# Design review: a minibinder against a C-type lysozyme inhibitor domain

This site asks one small protein to satisfy two kinds of chemistry. The target, a C-type lysozyme inhibitor domain-containing protein from Gammaproteobacteria, offers a greasy N-terminal strand with backbone groups available for pairing, and a sheet where aromatic side chains lie among acidic ones. A binder has to cover the nonpolar surface without leaving nearby charges stranded.

Target sequence: MKKLIMAILLSIAVPAIAQAKPATCQIEDSGKTIYKGKCNFDPQGNGSFYISHPSFAKKLNFEGIMVWIESKDQAVVQATKLSGGASTWGEATRSQKEKACWVGDWFKVCTWAQ

Starting binder, 75 residues: EDVTINATRFIGFMRLKVKVGDKDYTIFVRIKDGEIDEMVGWSKDPGLREDAEKWLKENYDEIAEVVEEVIRLTQ

Modelled complex:
């Protein structure tokens, strides 16, 4: 291994995680709602969360959406693919008008408690 | 040469904040059945996003070993 001289300082955080719960999700693509309905909301810690629903595969051609919180109003959004791995949609900001929503260049992801 | 990695372990995901010299990378990890499904390089700096992917590819085995160790320690 030609990179064995890499000195690594590692720290690990494991955030407290609440149980997954039912929610209502809305997903937009280029201003068009492509999904609105029931979804599973899986908190991941630090405000980050994963949403999914069995119908995403047929209706949307992906498994779920991970929202990685970077700060109070900043996130990175990825769709997890049916084939494995993820497609990074891009950066998103929390909507000031709709605080349940994360808005990117071409997408919007909203979640509400049921 | 000197690499700082701050890992945050979620249930099916892990995020690595990596500092290499003056550069900051993020690596997003999908975990399925206790194993790495995929690692993806990223950066808040749009000009470093291709570099983050390249760096991850060049160092894949080393980073995978770190991720696997974090998985083991947090199981």
């Amino acid at each position: 291994m030609k990179k064995l001289i890499m000195a690594i300082l590692l720290s690990i955080a494991v955030p407290a995680i609440a149980q997954a719960k039912p929610a209502t999700c809305q997903i937009e693509d280029s201003g068009k709602t492509i999904y609105k309905g029931k979804c599973n909301f899986d908190p991941q810690g630090n405000g980050s969360f994963y949403i999914s629903h069995p119908s995403f595969a047929k209706k949307l051609n992906f498994e779920g959406i991970m929202v990685w919180i970077e700060s109070k109003d900043q996130a990175v959004v990825q769709a997890t693919k049916l084939s494995g791995g993820a497609s990074t949609w891009g950066e998103a900001t929390r909507s000031q008008k709709e605080k349940a929503c994360w808005v990117g260049d071409w997408f919007k992801v909203c979640t509400w408690a049921q | 040469e000197d690499v700082t990695i701050n890992a945050t372990r979620f249930i099916g995901f892990m995020r690595l904040k990596v500092k290499v010299g003056d550069k900051d990378y993020t690596i997003f990890v999908r975990i399925k059945d206790g194993e790495i499904d995929e690692m993806v390089g990223w950066s808040k700096d749009p000009g470093l996003r291709e570099d983050a992917e390249k760096w991850l590819k060049e160092n894949y085995d080393e980073i995978a070993e770190v991720v696997e160790e974090v998985i083991r320690l947090t199981q």

All structures and binding outcomes here are computed by a model that predicts and rates each interface, and none is measured.

In the starting model, the binder's first strand pairs with the target's N-terminal strand, with the binder's helix resting alongside. Its other strands lie across the target's sheet. Each variant is built on the best design so far, called the template, and compared with it.

## The sheet face and its edges

The first variant changes valine 3 to alanine, phenylalanine 28 to tryptophan and aspartate 37 to asparagine. Benchmarked against the template, it ranks far lower for predicted binding. In the template, Val3 lies against target Met6, Phe28 against target Trp68, Val76 and Gln78, and Asp37 hydrogen-bonds to the backbone of target Gly85. The variant has no reliable docked structure, so the responsible mutation is unknown.

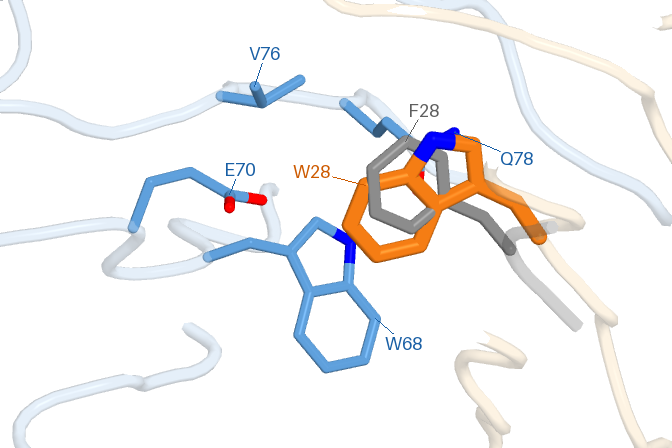
Phenylalanine 28 to tryptophan near target Trp68, Val76 and Gln78, with the old side chain gray, the new one orange and target residues blue. In every panel, a dashed line is a polar contact in that particular model; the description keeps to bonds found in a majority of the models.

The takeaway for phenylalanine 13 to isoleucine is that predicted binding deteriorates sharply. From the binder's second strand, Phe13 reaches target Tyr50, Met66, Trp68 and Thr80. With isoleucine, the model cannot place the binder confidently. Hydrophobicity alone seems insufficient, perhaps because a short, branched side chain cannot replace a flat ring among aromatic neighbors.

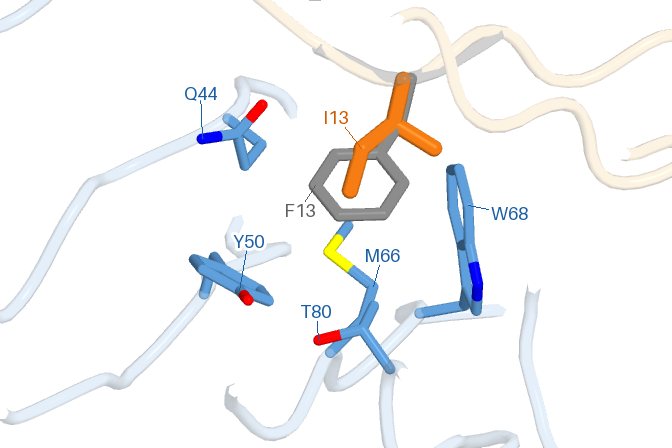
Phenylalanine 13 to isoleucine among target Tyr50, Met66, Trp68 and Thr80.

Alanine 7 to tyrosine, glutamate 38 to arginine and threonine 74 to isoleucine together amount to a probable large impairment. The template's Ala7 pairs with the backbone of target Ser11 and Ala13, Glu38 bonds to the backbone of target Ala86, and Thr74 touches target Val14. No dependable pose emerges, leaving the effects of added bulk and reversed charge entangled.

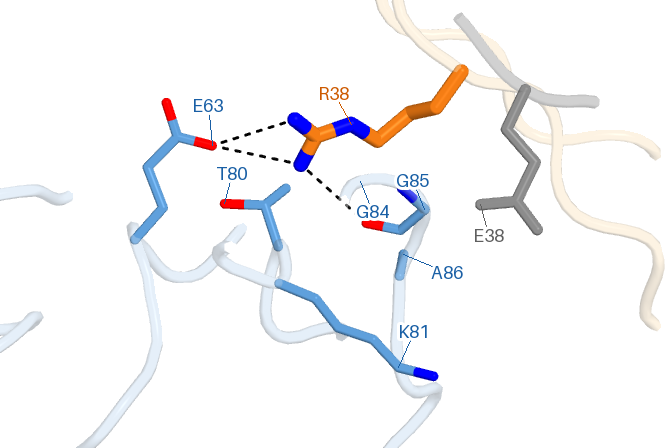
Glutamate 38 to arginine near target Gly84, Gly85 and Ala86.

With aspartate 37 to histidine, the binder is predicted to grip the target better. Asp37, on the fourth strand, rests on target Gly84 and bonds to the Gly85 backbone, whereas histidine only grazes Gly84. Elsewhere, binder Gly12 and Phe13 gain contact with target Gln44, while binder Arg49 loses its salt bridge to target Glu91. The local contacts do not explain the gain, which may come from a small resettling of the interface. His37 joins the template.

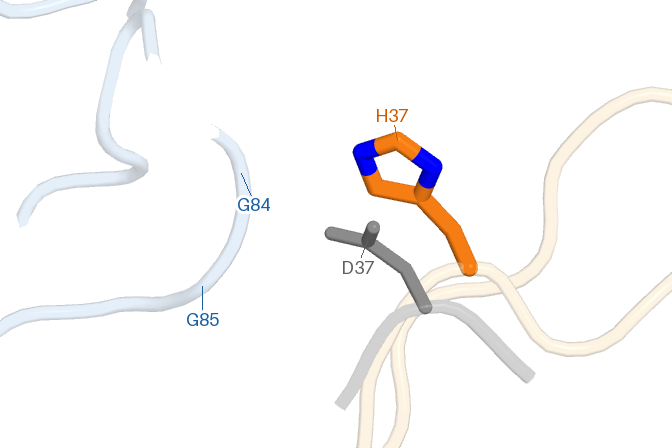
Aspartate 37 to histidine beside target Gly84 and Gly85.

## The paired strand and the aromatic patch

For the arginine 9 to phenylalanine variant, binding probably deteriorates. Arg9 pairs through its backbone with target Ala13, but Phe9 keeps no lasting contact, and binder Ile11 shifts from target Ile17 toward Asp42 and Tyr50. Phenylalanine has the same backbone groups, so the new side chain presumably disturbs how the strand lies.

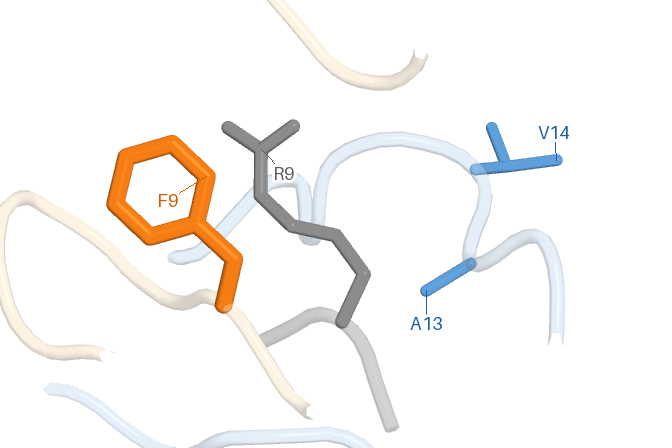
Arginine 9 to phenylalanine near target Ala13 and Val14.

Alanine 7 to aspartate, valine 29 to phenylalanine and histidine 37 to glutamate give a variant that ranks far below the template for predicted binding. Binder Ala7 belongs to the strand pairing, while Val29 and His37 only brush target Trp68 and Gly84, respectively. A charge beside the greasy target strand could be costly, but without a trustworthy pose this remains a guess.

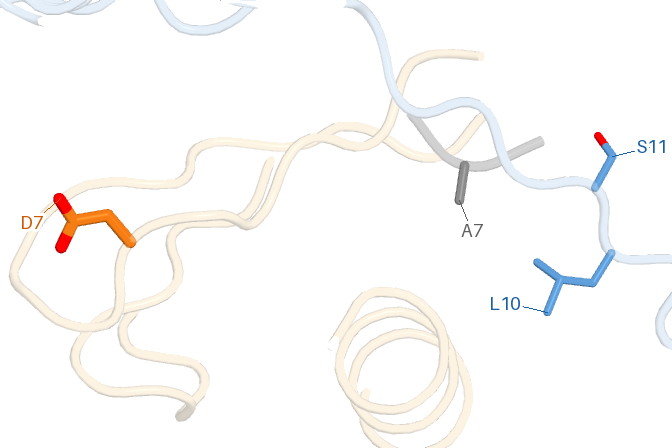
Alanine 7 to aspartate near target Leu10 and Ser11, with the variant laid onto the earlier design's pose.

For arginine 30 to glutamine, the upshot is a steep fall in predicted binding. Arg30, on the third strand, forms a salt bridge with target Glu63, hydrogen-bonds to target Tyr50 and leans on target Thr80. Shorter, neutral glutamine hardly reaches any of them. This single mutation suggests that the position needs reach, positive charge or both.

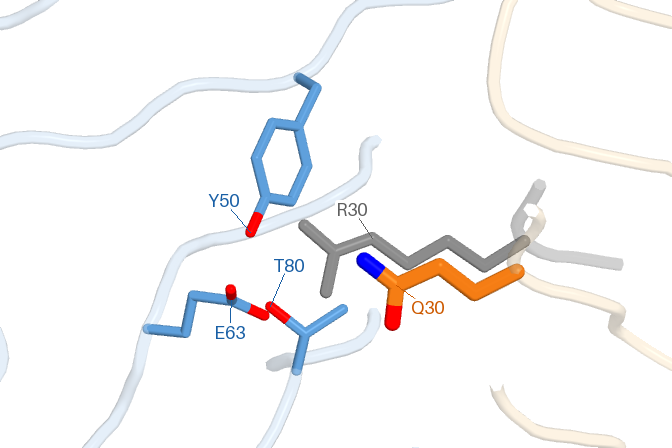
Arginine 30 to glutamine facing target Tyr50, Glu63 and Thr80.

Combining threonine 8 to leucine, phenylalanine 13 to tryptophan and phenylalanine 28 to serine brings a probable severe impairment. The template's Thr8 touches target Ala13 and Pro15, and both phenylalanines lie against target Trp68. The variant cannot be docked with confidence. Enlarging one ring while removing the other may spoil the fit, though tryptophan at binder position 13 cannot be judged separately.

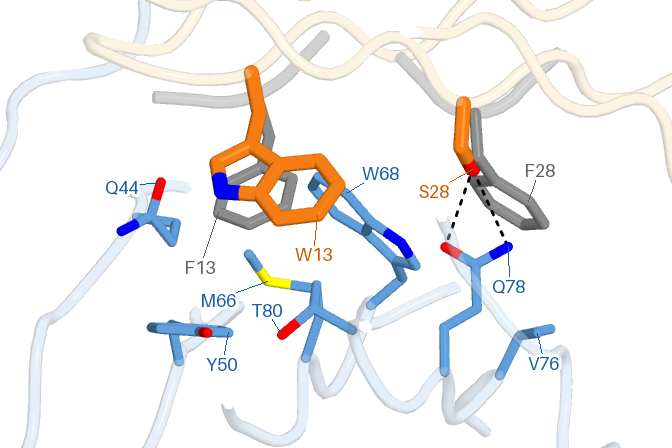
Phenylalanine 13 to tryptophan and phenylalanine 28 to serine around target Tyr50, Met66, Trp68 and Val76.

## The binder's first loop and its neighbors

With isoleucine 11 to phenylalanine, the modelled grip on the target is far worse. Ile11 touches target Ile17 and Gln44 and makes a backbone hydrogen bond to Gln44. Phe11 touches only target Asp42, and neighboring binder Phe10 leaves target Gly45, Ser48 and Trp68. The rigid ring appears to displace the loop, and it offers the aspartate no complementary charge.

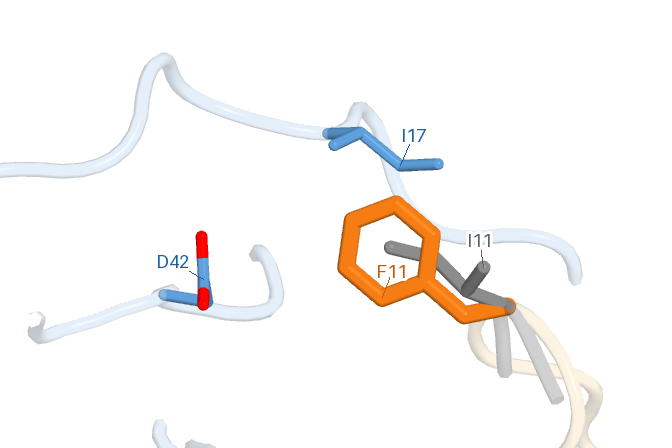
Isoleucine 11 to phenylalanine near target Ile17 and Asp42, with the old binder laid onto the new pose.

For the phenylalanine 13 to serine variant, binding probably deteriorates greatly. The template's ring sits among target Gln44, Tyr50, Met66 and Trp68, and small, polar serine yields no credible pose. Together with the isoleucine result, this suggests that the patch needs the ring's broad, flat surface.

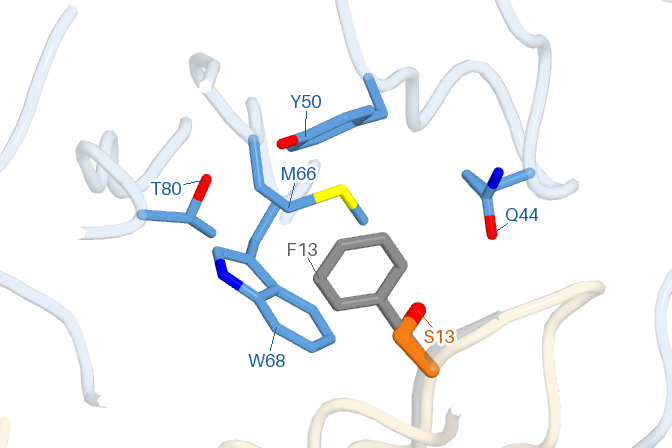
Phenylalanine 13 to serine near target Gln44, Tyr50, Met66 and Trp68, with the variant laid onto the earlier design's pose.

Set against the template, aspartate 2 to glutamate ranks about equally for predicted binding. Binder Asp2 grazes target Ala7, and glutamate grazes target Ile5 and Ala7. Keeping the charge at such a peripheral position seems to change little, and the template retains aspartate.

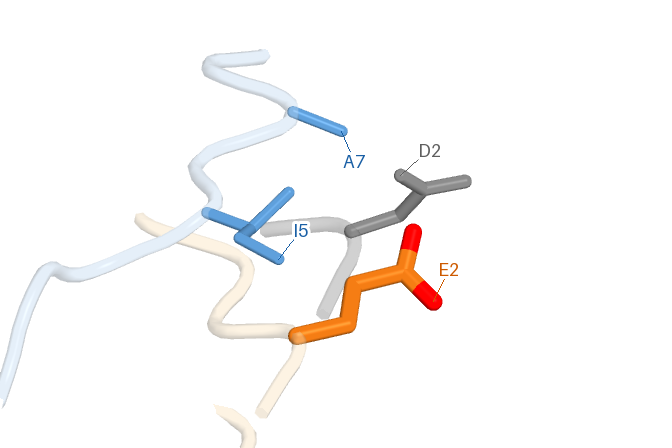
Aspartate 2 to glutamate beside target Ile5 and Ala7.

The takeaway for isoleucine 11 to tyrosine, arginine 15 to methionine and arginine 30 to lysine is that predicted binding drops heavily. In the template, Ile11 holds target Gln44, Arg15 lies on target Trp68 and pairs with Glu70, and Arg30 pairs with target Glu63. The model finds no convincing pose. Methionine cannot form a salt bridge, and tyrosine resembles the earlier phenylalanine at position 11, so the result says little about lysine at position 30.

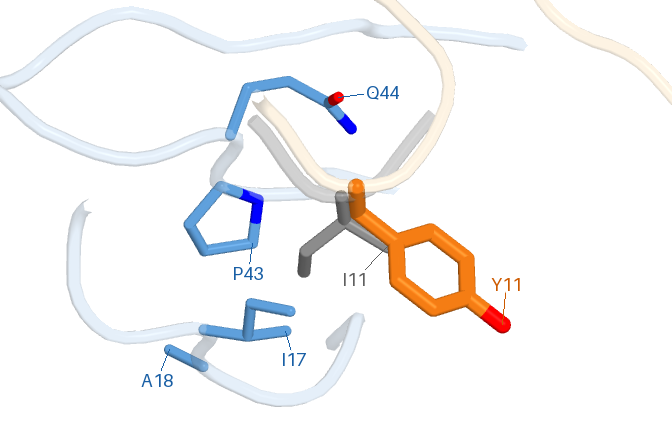
Isoleucine 11 to tyrosine near target Ile17, Ala18, Pro43 and Gln44.

Glutamate 1 to aspartate, threonine 4 to serine and arginine 9 to phenylalanine add up to a probable major impairment. Binder Glu1 pairs with the backbone of target Ile5, and Thr4 touches target Leu9, but neither replacement keeps a stable contact. Phe9 retains only a glancing touch on target Ala13. Since Phe9 alone already lowers the prediction, the other mutations may add to the cost by loosening the same strand.

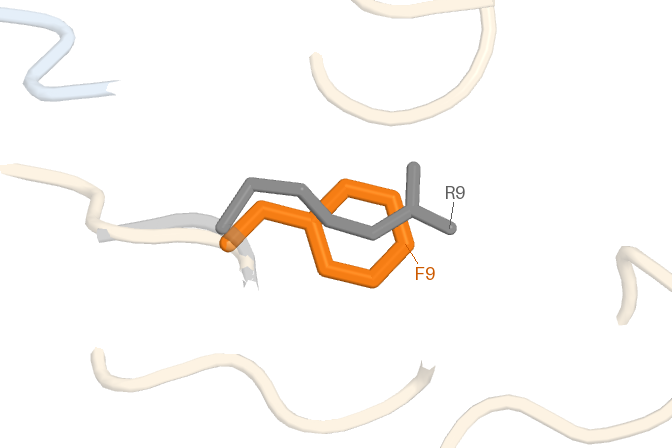
Arginine 9 to phenylalanine, with the old binder laid onto the new pose and no target residue close enough to be drawn.

With threonine 8 to methionine, phenylalanine 10 to asparagine and valine 40 to isoleucine, the binder is expected to hold the target far less well. Met8 keeps target Pro15 and reaches Asn46, while Ile40 settles on target Ala86. Phe10 spans target Pro15, Gln44, Gly45, Asn46, Ser48 and Trp68, but Asn10 meets only Gln44, bonding to its backbone. That lost coverage is a plausible cause, although it is not isolated.

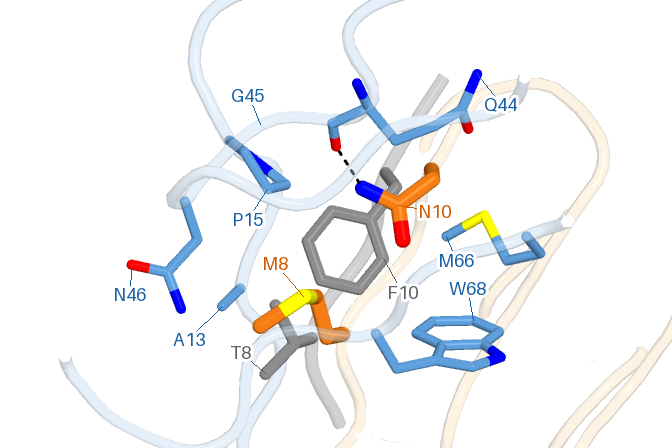
Phenylalanine 10 to asparagine and threonine 8 to methionine near target Pro15, Gln44, Asn46 and Trp68.

For the isoleucine 11 to lysine variant, binding probably improves greatly. Lysine keeps isoleucine's contacts with target Ile17 and Gln44, including backbone hydrogen bonding to Gln44, and adds a salt bridge to target Asp42. Its flexible hydrocarbon stem seems to preserve the packing while its charged tip satisfies the acid, which neither aromatic replacement could do. Lys11 is carried forward alongside His37.

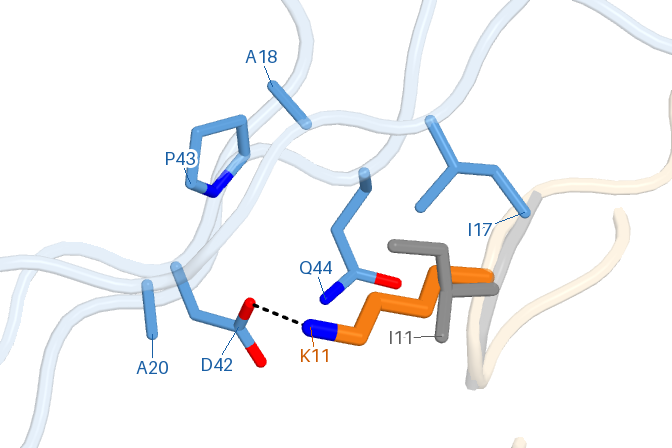
Isoleucine 11 to lysine near target Ile17, Asp42 and Gln44.

## The fourth strand and the loops

Measured against the template in the model, a variant with threonine 4 to isoleucine, aspartate 33 to asparagine and glutamate 38 to tyrosine ranks far lower for binding. Binder position 4 stays marginal, and position 33 stays off the interface. Tyr38 gives up glutamate's hydrogen bond to the backbone of target Gly85 and finds no lasting partner, while binder Lys11 loses target Ile17. These losses cannot be assigned to one mutation.

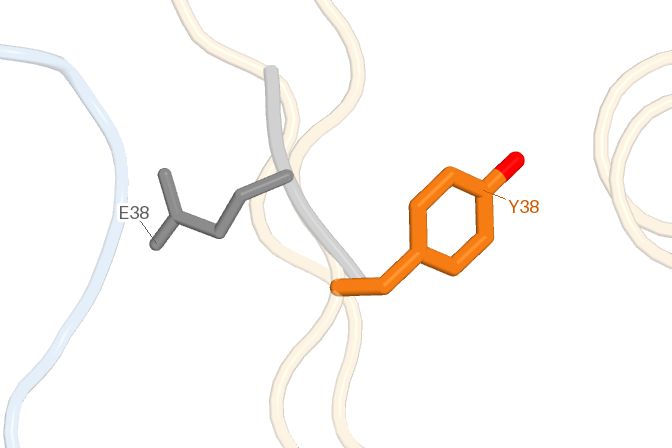
Glutamate 38 to tyrosine, with the old binder laid onto the new pose and no target residue near enough to be drawn.

For glycine 12 to asparagine, glutamate 38 to tyrosine and glycine 41 to alanine, the upshot is that predicted binding improves. Asn12 keeps glycine's backbone bond to target Gln44 and adds packing and further hydrogen bonding there. Tyr38 now lies on target Gly85 and Ala86, whose minimal side chains leave room for a ring. Ala41, like the glycine, has no persistent target contact.

The pose also shifts, changing the register of the paired strands and bringing binder Trp42 and Lys44 against target Glu91. Tyr38 appears in both this variant and the previous one, so its value may depend on context, and no mutation earns sole credit. All three enter the template.

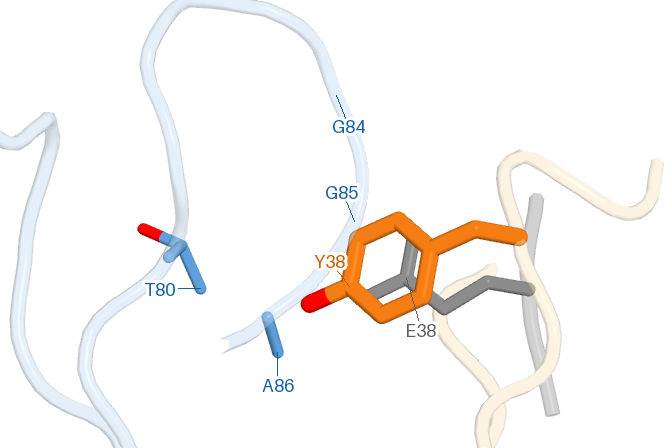
Glutamate 38 to tyrosine near target Thr80, Gly84, Gly85 and Ala86.

Tryptophan 42 to tyrosine is a probable wash. Both rings rest on target Val76, Thr88 and Glu91, and tyrosine adds a hydrogen bond to Glu91. That bond may merely offset the smaller ring or the cost of displacing water. Trp42 stays.

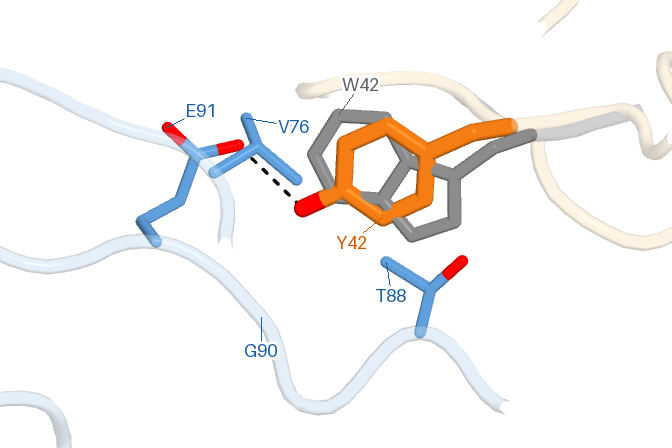
Tryptophan 42 to tyrosine near target Val76, Thr88, Gly90 and Glu91.

## What the target asks of a binder

The best design carries Lys11, Asn12, His37, Tyr38 and Ala41. Its predicted binding is far better than the starting binder's, and its interface is modelled with confidence.

Final binder: EDVTINATRFKNFMRLKVKVGDKDYTIFVRIKDGEIHYMVAWSKDPGLREDAEKWLKENYDEIAEVVEEVIRLTQ

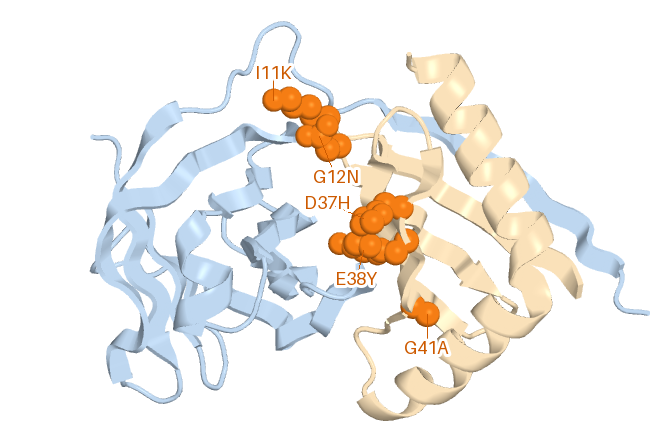
The whole final complex, with the target pale blue, the binder pale orange and side chains that differ from the start as orange spheres.

The predictions favor an aromatic center bordered by positive charges. The clearest evidence supports binder Phe13 against target Tyr50, Met66 and Trp68, binder Arg30 opposite target Glu63, and binder Lys11 reaching target Asp42. Binder Phe10 and Phe28 also cover target Trp68, and binder Arg15 and Lys17 pair with target Glu70, though none of these is tested alone.

Around that center, the models favor a first strand that pairs with the target's N-terminal backbone, with helix residues Val66 and Val70 covering target Met6, Ile8 and Leu10. Binder position 42 accepts tryptophan or tyrosine, and histidine is preferred to aspartate at position 37. Asn12, Tyr38 and Ala41 are supported only as a set.

The predictions argue against phenylalanine at binder positions 9 and 11, against giving up the ring at position 13, and against a shorter, neutral side chain at position 30. They favor keeping the aromatic packing intact while placing long, basic side chains where the target's acids are within reach.